# Fitting a minibinder to a bS18 acetyltransferase

The surface to be covered is mostly β-strand and adjoining loops, with hydrophobic side chains lying among charged ones. It belongs to [ribosomal protein bS18]-alanine N-acetyltransferase from Ferrimonas aestuarii, and a 93-residue minibinder meets it with two helices and a loop.

Target: MGNVVETIMNIEFFPFEQFPMAALLEIESACHPFPWTEAVLSGCQGQGYDFVVAAIKGKPIGYYITHRVLDEATLMNICVHPNHQGKGYGGQLLQNALERLKRHSITHCFLEVRASNKGAGALYQKLGFLLIDKRKGYYRTNGEREDALVMSLQLQ

Starting binder: MSREAELAEVLVERWERNPDSLALQRQFFFFLLRQLSAAGVSSSSAESYGQPDSEEELARAGERIAAEVRRHLPELADAAERARRLLRERYGR

A model of the two together, with the target as the first chain:
């Protein structure tokens, strides 16, 4: 068996409460030019929220946040710390989120993503998300605004 | 009640129970923007909710989105008016 895929790609998923908010805010700040505040991030709990952290050997490396309402959900946030990007962890996080949503009988998942974020866009398309709208000026960038792509996935 | 009105009711009710939650405020307006888009109302007139901004900008964007919804989506008008009350109570508008 040796030091193969299991050792390198062995991430585990935990509820966010098992980690200090400061550690999660560090990830948020590293991932986004305009990160969420502690108030917004810590407010993603309670009815319908799933805030799930990916960790390697107990160290958090990324997370996702979804909010379920009836049979719909929104992927509110997803990120992998830059030091761990490019290793397929973003796909594993998203897969975990979609599997959880299916267990909750969710039929449609929605998200918004920066038009310039080609990597995330490609990942979403690979998993079956389809473009349903474009919102002009939705995101900030360098003192200007950038469009969002609005995407939807129909789950079985 | 339509499915969209039912979704709006659940969302605004959750926000009414926790009126200081920026997460619920954002979630509600993300939902309304999707409904406007599905009805063919262009997002070019909508304020950005994709990132944290000043609370004043969010309140103004929320007022505009609620007004668009009341104009174009009458089945969601009750939820939109409740959202305007929540914004007024929080931001003094």
């Amino acid at each position: 068996m040796g030091n193969v895929v299991e050792t390198i790609m062995n991430i585990e998923f935990f509820p966010f409460e098992q980690f200090p908010m400061a550690a999660l805010l560090e990830i948020e700040s590293a991932c986004h030019p305009f990160p969420w505040t502690e108030a917004v991030l810590s407010g993603c709990q309670g009815q319908g929220y799933d805030f799930v952290v990916a960790a390697i050997k107990g160290k958090p490396i990324g997370y996702y946040i979804t909010h379920r309402v009836l049979d719909e959900a929104t992927l509110m946030n997803i990120c992998v710390h830059p030091n761990h990007q490019g290793k397929g962890y973003g796909g594993q996080l998203l897969q975990n989120a979609l599997e959880r949503l299916k267990r909750h009988s969710i039929t449609h998942c929605f998200l918004e993503v920066r038009a310039s974020n080609k990597g995330a866009g490609a990942l979403y398309q690979k998993l079956g998300f389809l473009l349903i709208d474009k919102r002009k000026g939705y995101y900030r960038t360098n003192g200007e605004r950038e469009d969002a792509l609005v995407m939807s996935l129909q789950l079985q | 009640m339509s499915r969209e009105a039912e979704l709006a009711e659940v969302l605004v009710e959750r926000w009414e129970r926790n009126p200081d939650s920026l997460a619920l405020q954002r979630q509600f307006f993300f939902f309304l923007l999707r409904q406007l888009s599905a009805a063919g109302v262009s997002s070019s007139s909508a304020e950005s909710y994709g990132q944290p901004d000043s609370e004043e900008e969010l309140a103004r964007a929320g007022e505009r989105i609620a007004a668009e919804v009341r104009r174009h989506l009458p089945e969601l008008a009750d939820a939109a008016e409740r959202a305007r009350r929540l914004l007024r109570e929080r931001y003094g508008r």

Every structure and every effect on binding described here comes from computation, not experiment. Each candidate carries mutations in the binder and is compared with the incumbent, the best design so far, from which it is made.

## The two helices

Problem: On helix 2, Arg34 forms a salt bridge with target Glu72 and rests against target Phe110, while Ser37 hydrogen-bonds to target Asp133. What is the predicted effect of p.Arg34Val/p.Ser37Gln on binding?

Solution: Strongly negative. No reliable complex emerges. Valine cannot keep the salt bridge, but either mutation could be responsible.

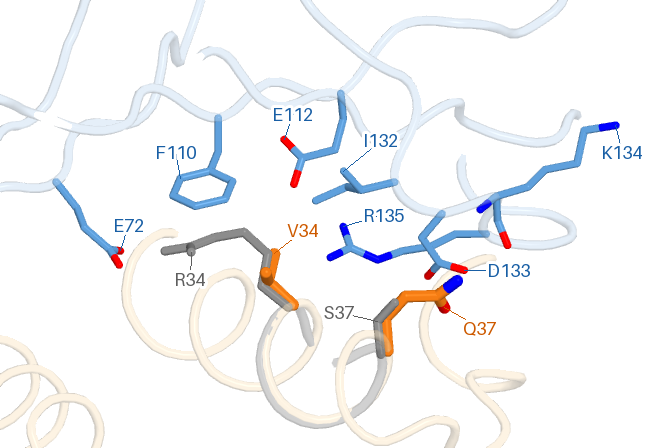
Overlaid on the incumbent's pose, p.Arg34Val/p.Ser37Gln appears near target Glu72, Phe110 and Asp133, with old side chains gray, new ones orange and target residues blue. Each close-up shows one of several predicted models, with close polar atoms joined by dashes; the text counts only contacts that most of the models share.

Problem: Arg3, on helix 1, pairs with target Asp71. How does p.Arg3Val change predicted affinity?

Solution: It lowers it sharply. The binder's placement becomes uncertain, perhaps because that salt bridge secures this end of the helix.

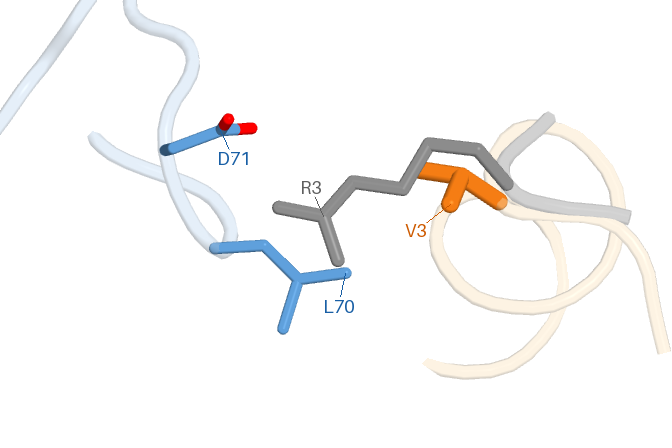
Target Leu70 and Asp71 are shown with p.Arg3Val, overlaid on the incumbent's pose.

Problem: Ala23, on helix 2, grazes target Val40, Gly43, Cys44, Tyr49 and Met76. If our budget covers only predicted improvements, does p.Ala23Lys qualify?

Solution: It does not; modelled binding falls. Lysine lies against target Cys44 and Met76, and contacts shift elsewhere, with binder Leu22 leaving target Val40 and binder Phe30 reaching target Val150. A long, charged side chain may suit this uncharged patch poorly.

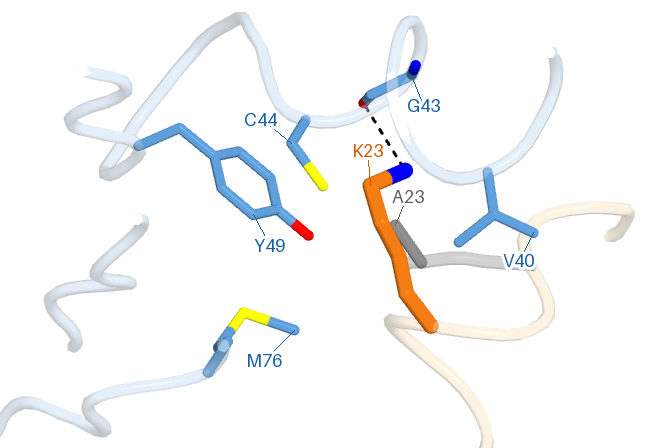
The mutation p.Ala23Lys is shown among target Val40, Cys44, Tyr49 and Met76.

Problem: On helix 1, Leu7 covers target Val69, Leu70 and Glu72, and Leu11 also touches Val69. Should we expect gain, loss or no change from p.Leu7Lys/p.Leu11Asp?

Solution: A large predicted loss, with no dependable binding mode. Charge beside target Val69 may be costly to bury, though this pair cannot tell us which mutation matters.

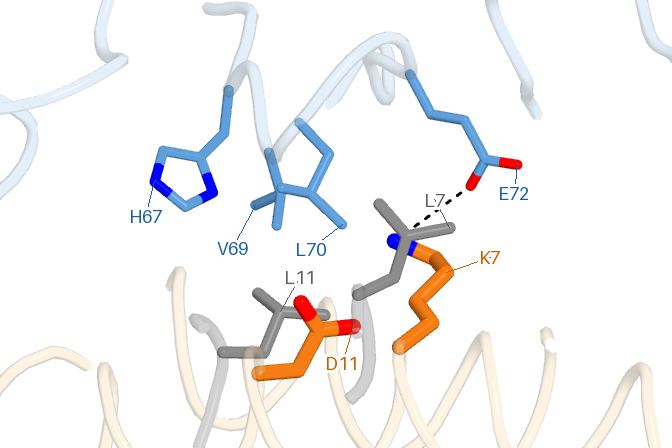
Target His67, Val69, Leu70 and Glu72 are drawn with p.Leu7Lys/p.Leu11Asp.

## The loop beside target Tyr138

Problem: Gly50, in the binder's loop, just brushes target Tyr138. Might you tell me whether p.Gly50Phe makes a weaker binder in the model?

Solution: Not weaker, just about equivalent in predicted binding. The ring settles against Tyr138, but binder Gln51 loses its hydrogen bond to target Arg114, so the changes may cancel.

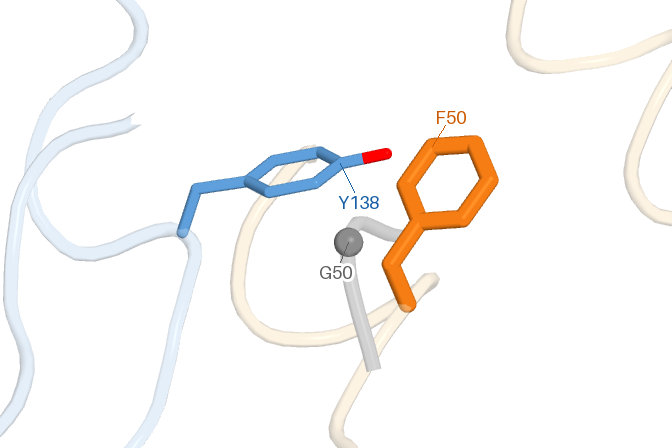
Target Tyr138 is shown with p.Gly50Phe, the incumbent overlaid on the new pose.

## Along the strand from target His67

Problem: Leu7 lies on target Val69, Leu70 and Glu72, and Leu24 of helix 2 on target Tyr49. What is the computed effect of p.Leu7Phe/p.Leu24Trp?

Solution: Negative, by a wide margin. Phenylalanine keeps the same partners, and tryptophan adds target Gln47 and His67. However, binder Val10 leaves target Leu70, and binder Arg14 loses its hydrogen bond to His67. One or both rings may crowd their neighbours.

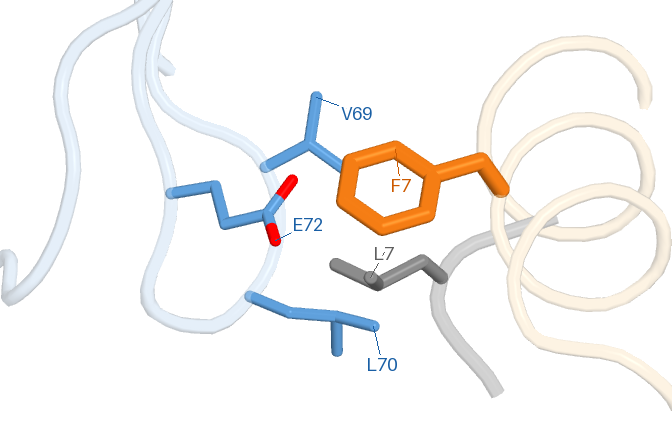
The p.Leu7Phe mutation appears beside target Val69, Leu70 and Glu72.

Problem: Arg14, on helix 1, leans on target Gln47 and hydrogen-bonds to the target's His67 and Arg68 backbone. How does p.Arg14Tyr change expected affinity?

Solution: It probably leaves it unchanged. Tyrosine gives up the hydrogen bonds but rests against Gln47 and His67, which may compensate.

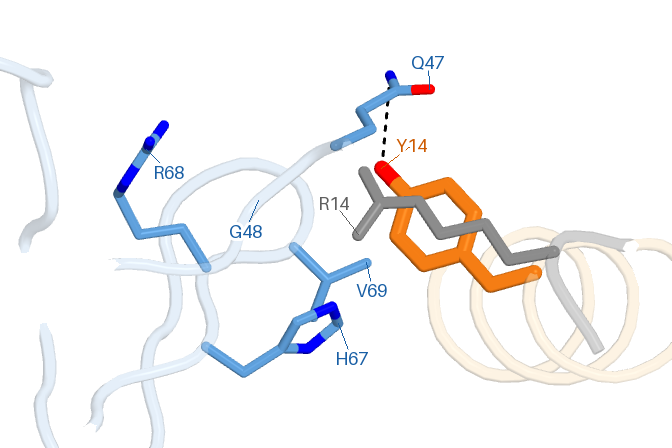
Target Gln47, His67 and Arg68 are drawn around p.Arg14Tyr.

Problem: Return to binder Arg3 and its salt bridge with target Asp71. Does p.Arg3Phe earn a place in a budget reserved for predicted gains?

Solution: No; computed binding drops steeply, and the pose is unresolved. An aromatic ring fails as valine does, suggesting that the positive charge matters.

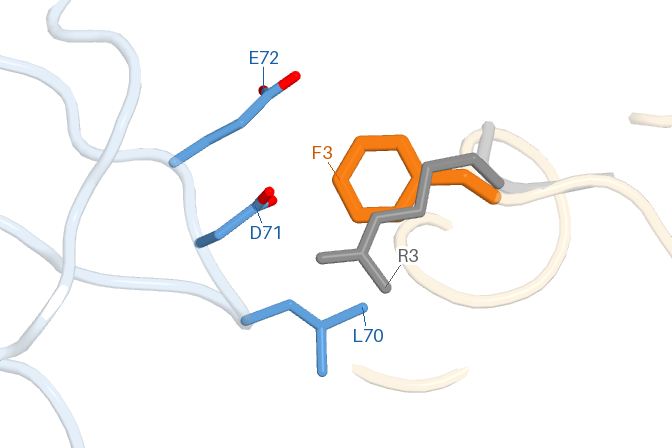
Overlaid on the incumbent's pose, p.Arg3Phe appears by target Leu70, Asp71 and Glu72.

Problem: Binder Arg14 engages target Gln47, His67 and Arg68, while binder Arg34 engages target Glu72 and Phe110. Gain, loss or no change from p.Arg14Lys/p.Arg34Gln?

Solution: A heavy loss is predicted, with no trustworthy structure to inspect. Glutamine lacks arginine's charge and lysine its hydrogen-bonding geometry, so either could contribute.

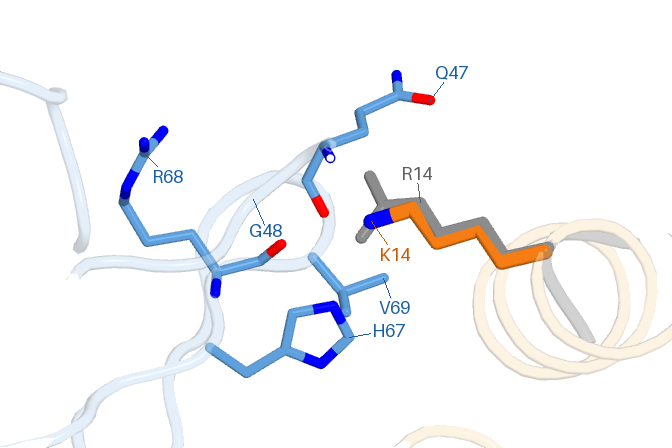
Target Gln47, His67 and Arg68 are shown with p.Arg14Lys, overlaid on the incumbent's pose.

Problem: A helical turn beyond Arg14 and its bonds to target His67 and Arg68, binder Arg17 skims target Gln47. Would you expect p.Arg14Val/p.Arg17Leu to make a weaker binder?

Solution: Yes, much weaker in the prediction. Neither new residue stays in touch with the target, and binder Gln27 loses its hydrogen bond to target Thr74. The shorter side chains may lack reach, though their effects cannot be separated.

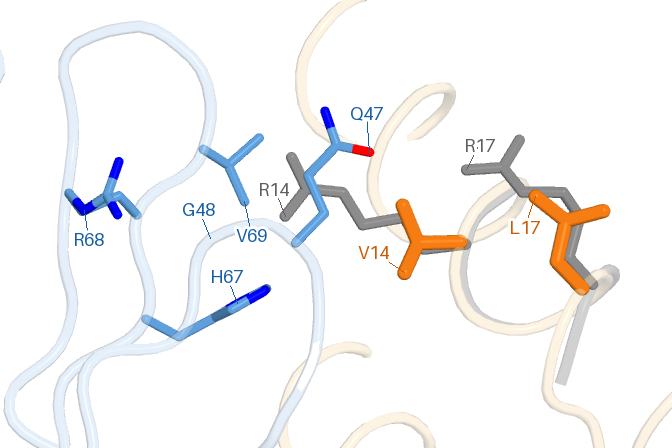
The pair p.Arg14Val/p.Arg17Leu is shown with target Gln47, His67 and Arg68.

Problem: Binder Arg34 pairs with target Glu72 while touching target Phe110. What does p.Arg34Lys do to modelled binding?

Solution: The effect is very negative, and no convincing complex forms. Charge alone appears insufficient; arginine's length and flat guanidinium group may be needed.

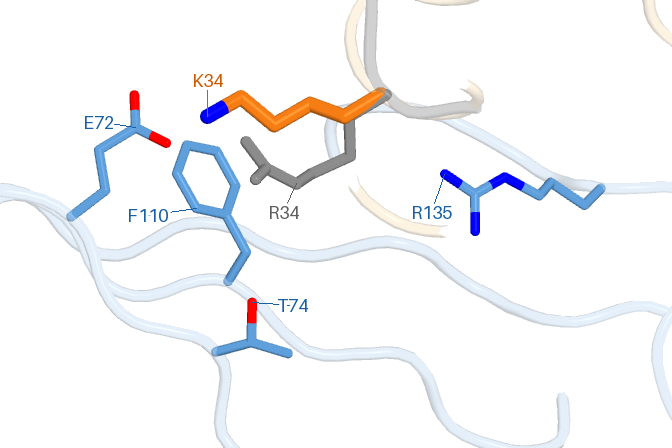
Overlaid on the incumbent's pose, p.Arg34Lys appears near target Glu72 and Phe110.

Problem: Take binder Arg14 again, with its contacts to target Gln47, His67 and Arg68. How does p.Arg14Phe change predicted affinity?

Solution: Probably very little. Phenylalanine touches only His67. As with tyrosine, a ring against that histidine seems able to replace the hydrogen bonds.

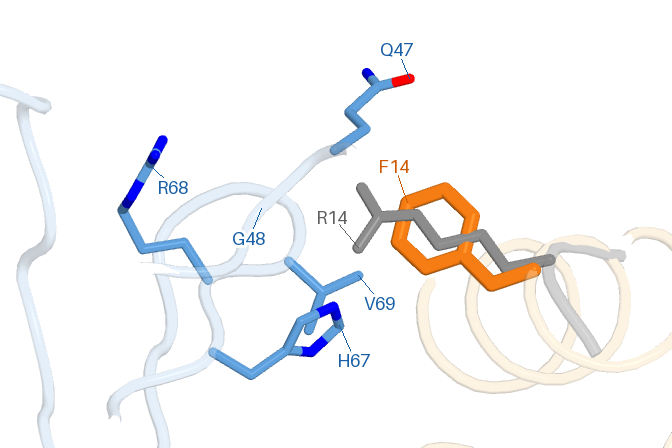
Target Gln47, His67 and Arg68 are drawn with p.Arg14Phe.

Problem: Binder Leu7 sits against target Val69, Leu70 and Glu72. If we can afford only predicted improvements, does p.Leu7Asp qualify?

Solution: It does not; expected binding falls a long way, and the binder has no clear placement. Aspartate probably covers the hydrophobic residues poorly and repels Glu72.

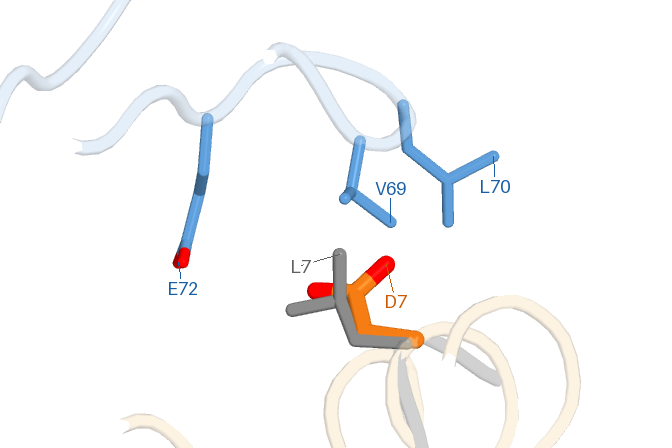
Target Val69, Leu70 and Glu72 are shown with p.Leu7Asp, overlaid on the incumbent's pose.

Problem: Leu11, on helix 1, touches only target Val69. Gain, loss or no change from p.Leu11Tyr?

Solution: A predicted gain, and this candidate becomes the incumbent. Tyrosine keeps Val69 and reaches target His67. Binder Gln27 shifts its packing from His67 to target Thr74, binder Phe30 meets target Val150, and binder Gln51 gains a backbone hydrogen bond with target Tyr138. The ring plausibly spans the strand better and helps seat the rest.

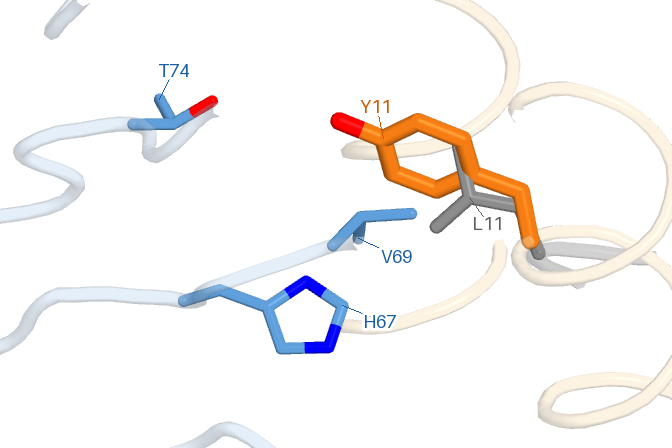
The mutation p.Leu11Tyr appears with target His67, Val69 and Thr74.

## The loop beside target Gly137

Problem: Glu47, in the binder's loop, hydrogen-bonds through its backbone to target Arg145. With Tyr11 in place, might p.Glu47Tyr weaken predicted binding?

Solution: It strengthens it in the model, so Tyr47 joins Tyr11 in the incumbent. The backbone bond survives, and tyrosine lies against target Gly137. Glycine leaves its backbone exposed, probably offering a ring a flat resting place.

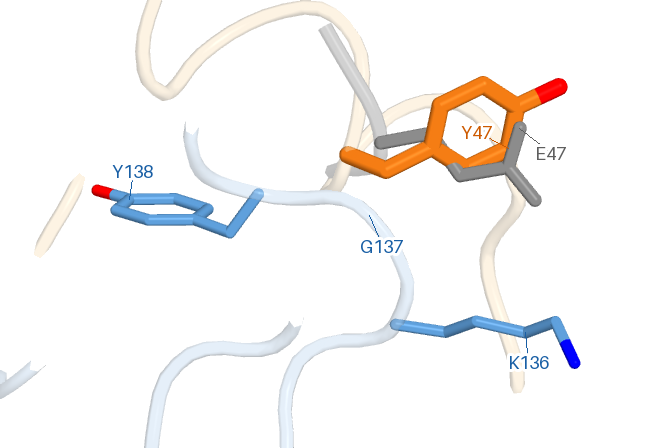
Target Lys136, Gly137 and Tyr138 are drawn with p.Glu47Tyr.

## Around target Glu72 and Met76

Problem: Binder Leu7 still covers target Val69, Leu70 and Glu72, and binder Ala23 makes only glancing contact around target Cys44, Tyr49 and Met76. What is the predicted effect of p.Leu7Lys/p.Ala23Thr?

Solution: Positive, and both mutations pass into the incumbent. Lysine keeps leucine's packing and adds salt bridges to target Asp71 and Glu72. Threonine fits against Cys44 and Met76 and hydrogen-bonds to Tyr49. Binder Tyr11 also gains a hydrogen bond to Glu72, and binder Phe30 reaches target Leu111.

Both substitutions look complementary, but neither can take sole credit. The earlier loss with p.Leu7Lys/p.Leu11Asp may owe more to the aspartate, although the backgrounds differ.

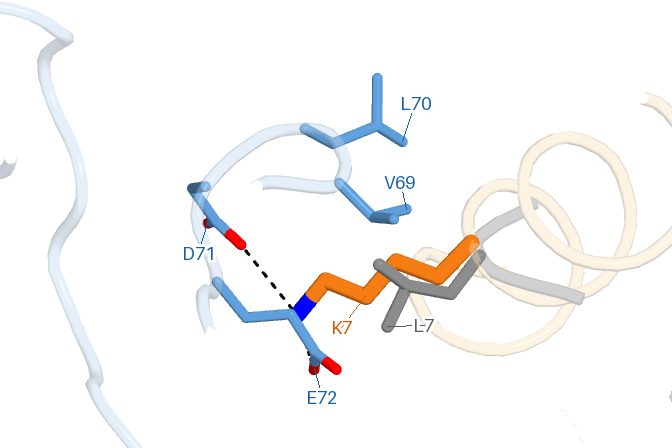
The p.Leu7Lys mutation is shown beside target Val69, Leu70, Asp71 and Glu72.

Problem: In this incumbent, Arg34 retains its salt bridge to target Glu72 and its contact with target Phe110. How does p.Arg34His change computed affinity?

Solution: It lowers it greatly, and arginine stays. Histidine still touches Phe110, but the salt bridge disappears and binder Phe30 parts from target Leu111 and Arg135. Shorter and mostly neutral, histidine probably cannot anchor helix 2 as arginine does.

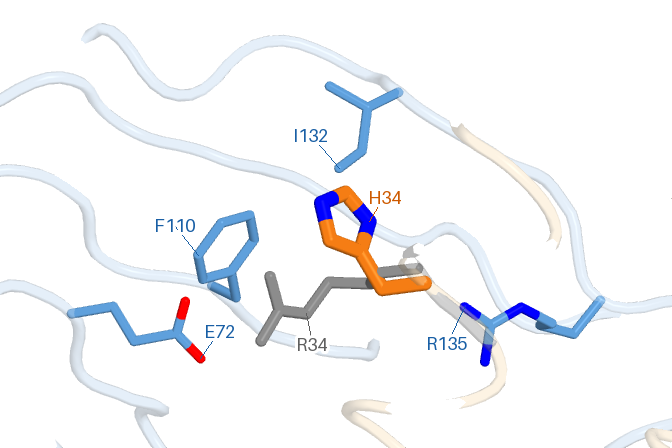
Target Glu72, Phe110 and Arg135 are drawn with p.Arg34His.

## The whole interface

The best design carries p.Leu7Lys/p.Leu11Tyr/p.Ala23Thr/p.Glu47Tyr. Its interface is modelled with confidence, and its predicted binding is far better than the starting binder's.

Final binder: MSREAEKAEVYVERWERNPDSLTLQRQFFFFLLRQLSAAGVSSSSAYSYGQPDSEEELARAGERIAAEVRRHLPELADAAERARRLLRERYGR

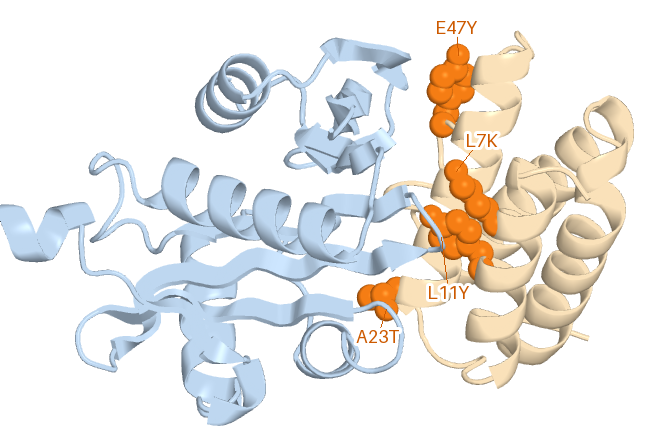
The final complex shows the target in pale blue and the binder in pale orange, with mutated side chains as orange spheres.

What does this target want from a binder? The predictions favor positive charges facing its Asp71 and Glu72. No tested replacement of binder Arg34 is tolerated, even lysine. Binder Arg3 is also worth keeping, although its salt bridge is not among the final model's contacts. Binder Lys7, favored alongside Thr23, offers both a hydrocarbon stem for packing and a charged tip.

The predictions also favor tyrosine at binder position 11, across target His67 and Val69, and at position 47, over target Gly137. Binder position 14 accepts arginine or an aromatic ring that reaches His67, while position 23 appears suited to something small and uncharged. In the final model, binder Gln27 and Phe30 cover the strands around target Thr74, and binder Gln51 through Asp53 make polar contacts around target Arg140.

The computed results argue against aspartate at binder position 7 and possibly 11, lysine at 23, shortening 14 and 17 together, and enlarging 7 and 24 together. A new contact is worth judging alongside whatever it displaces.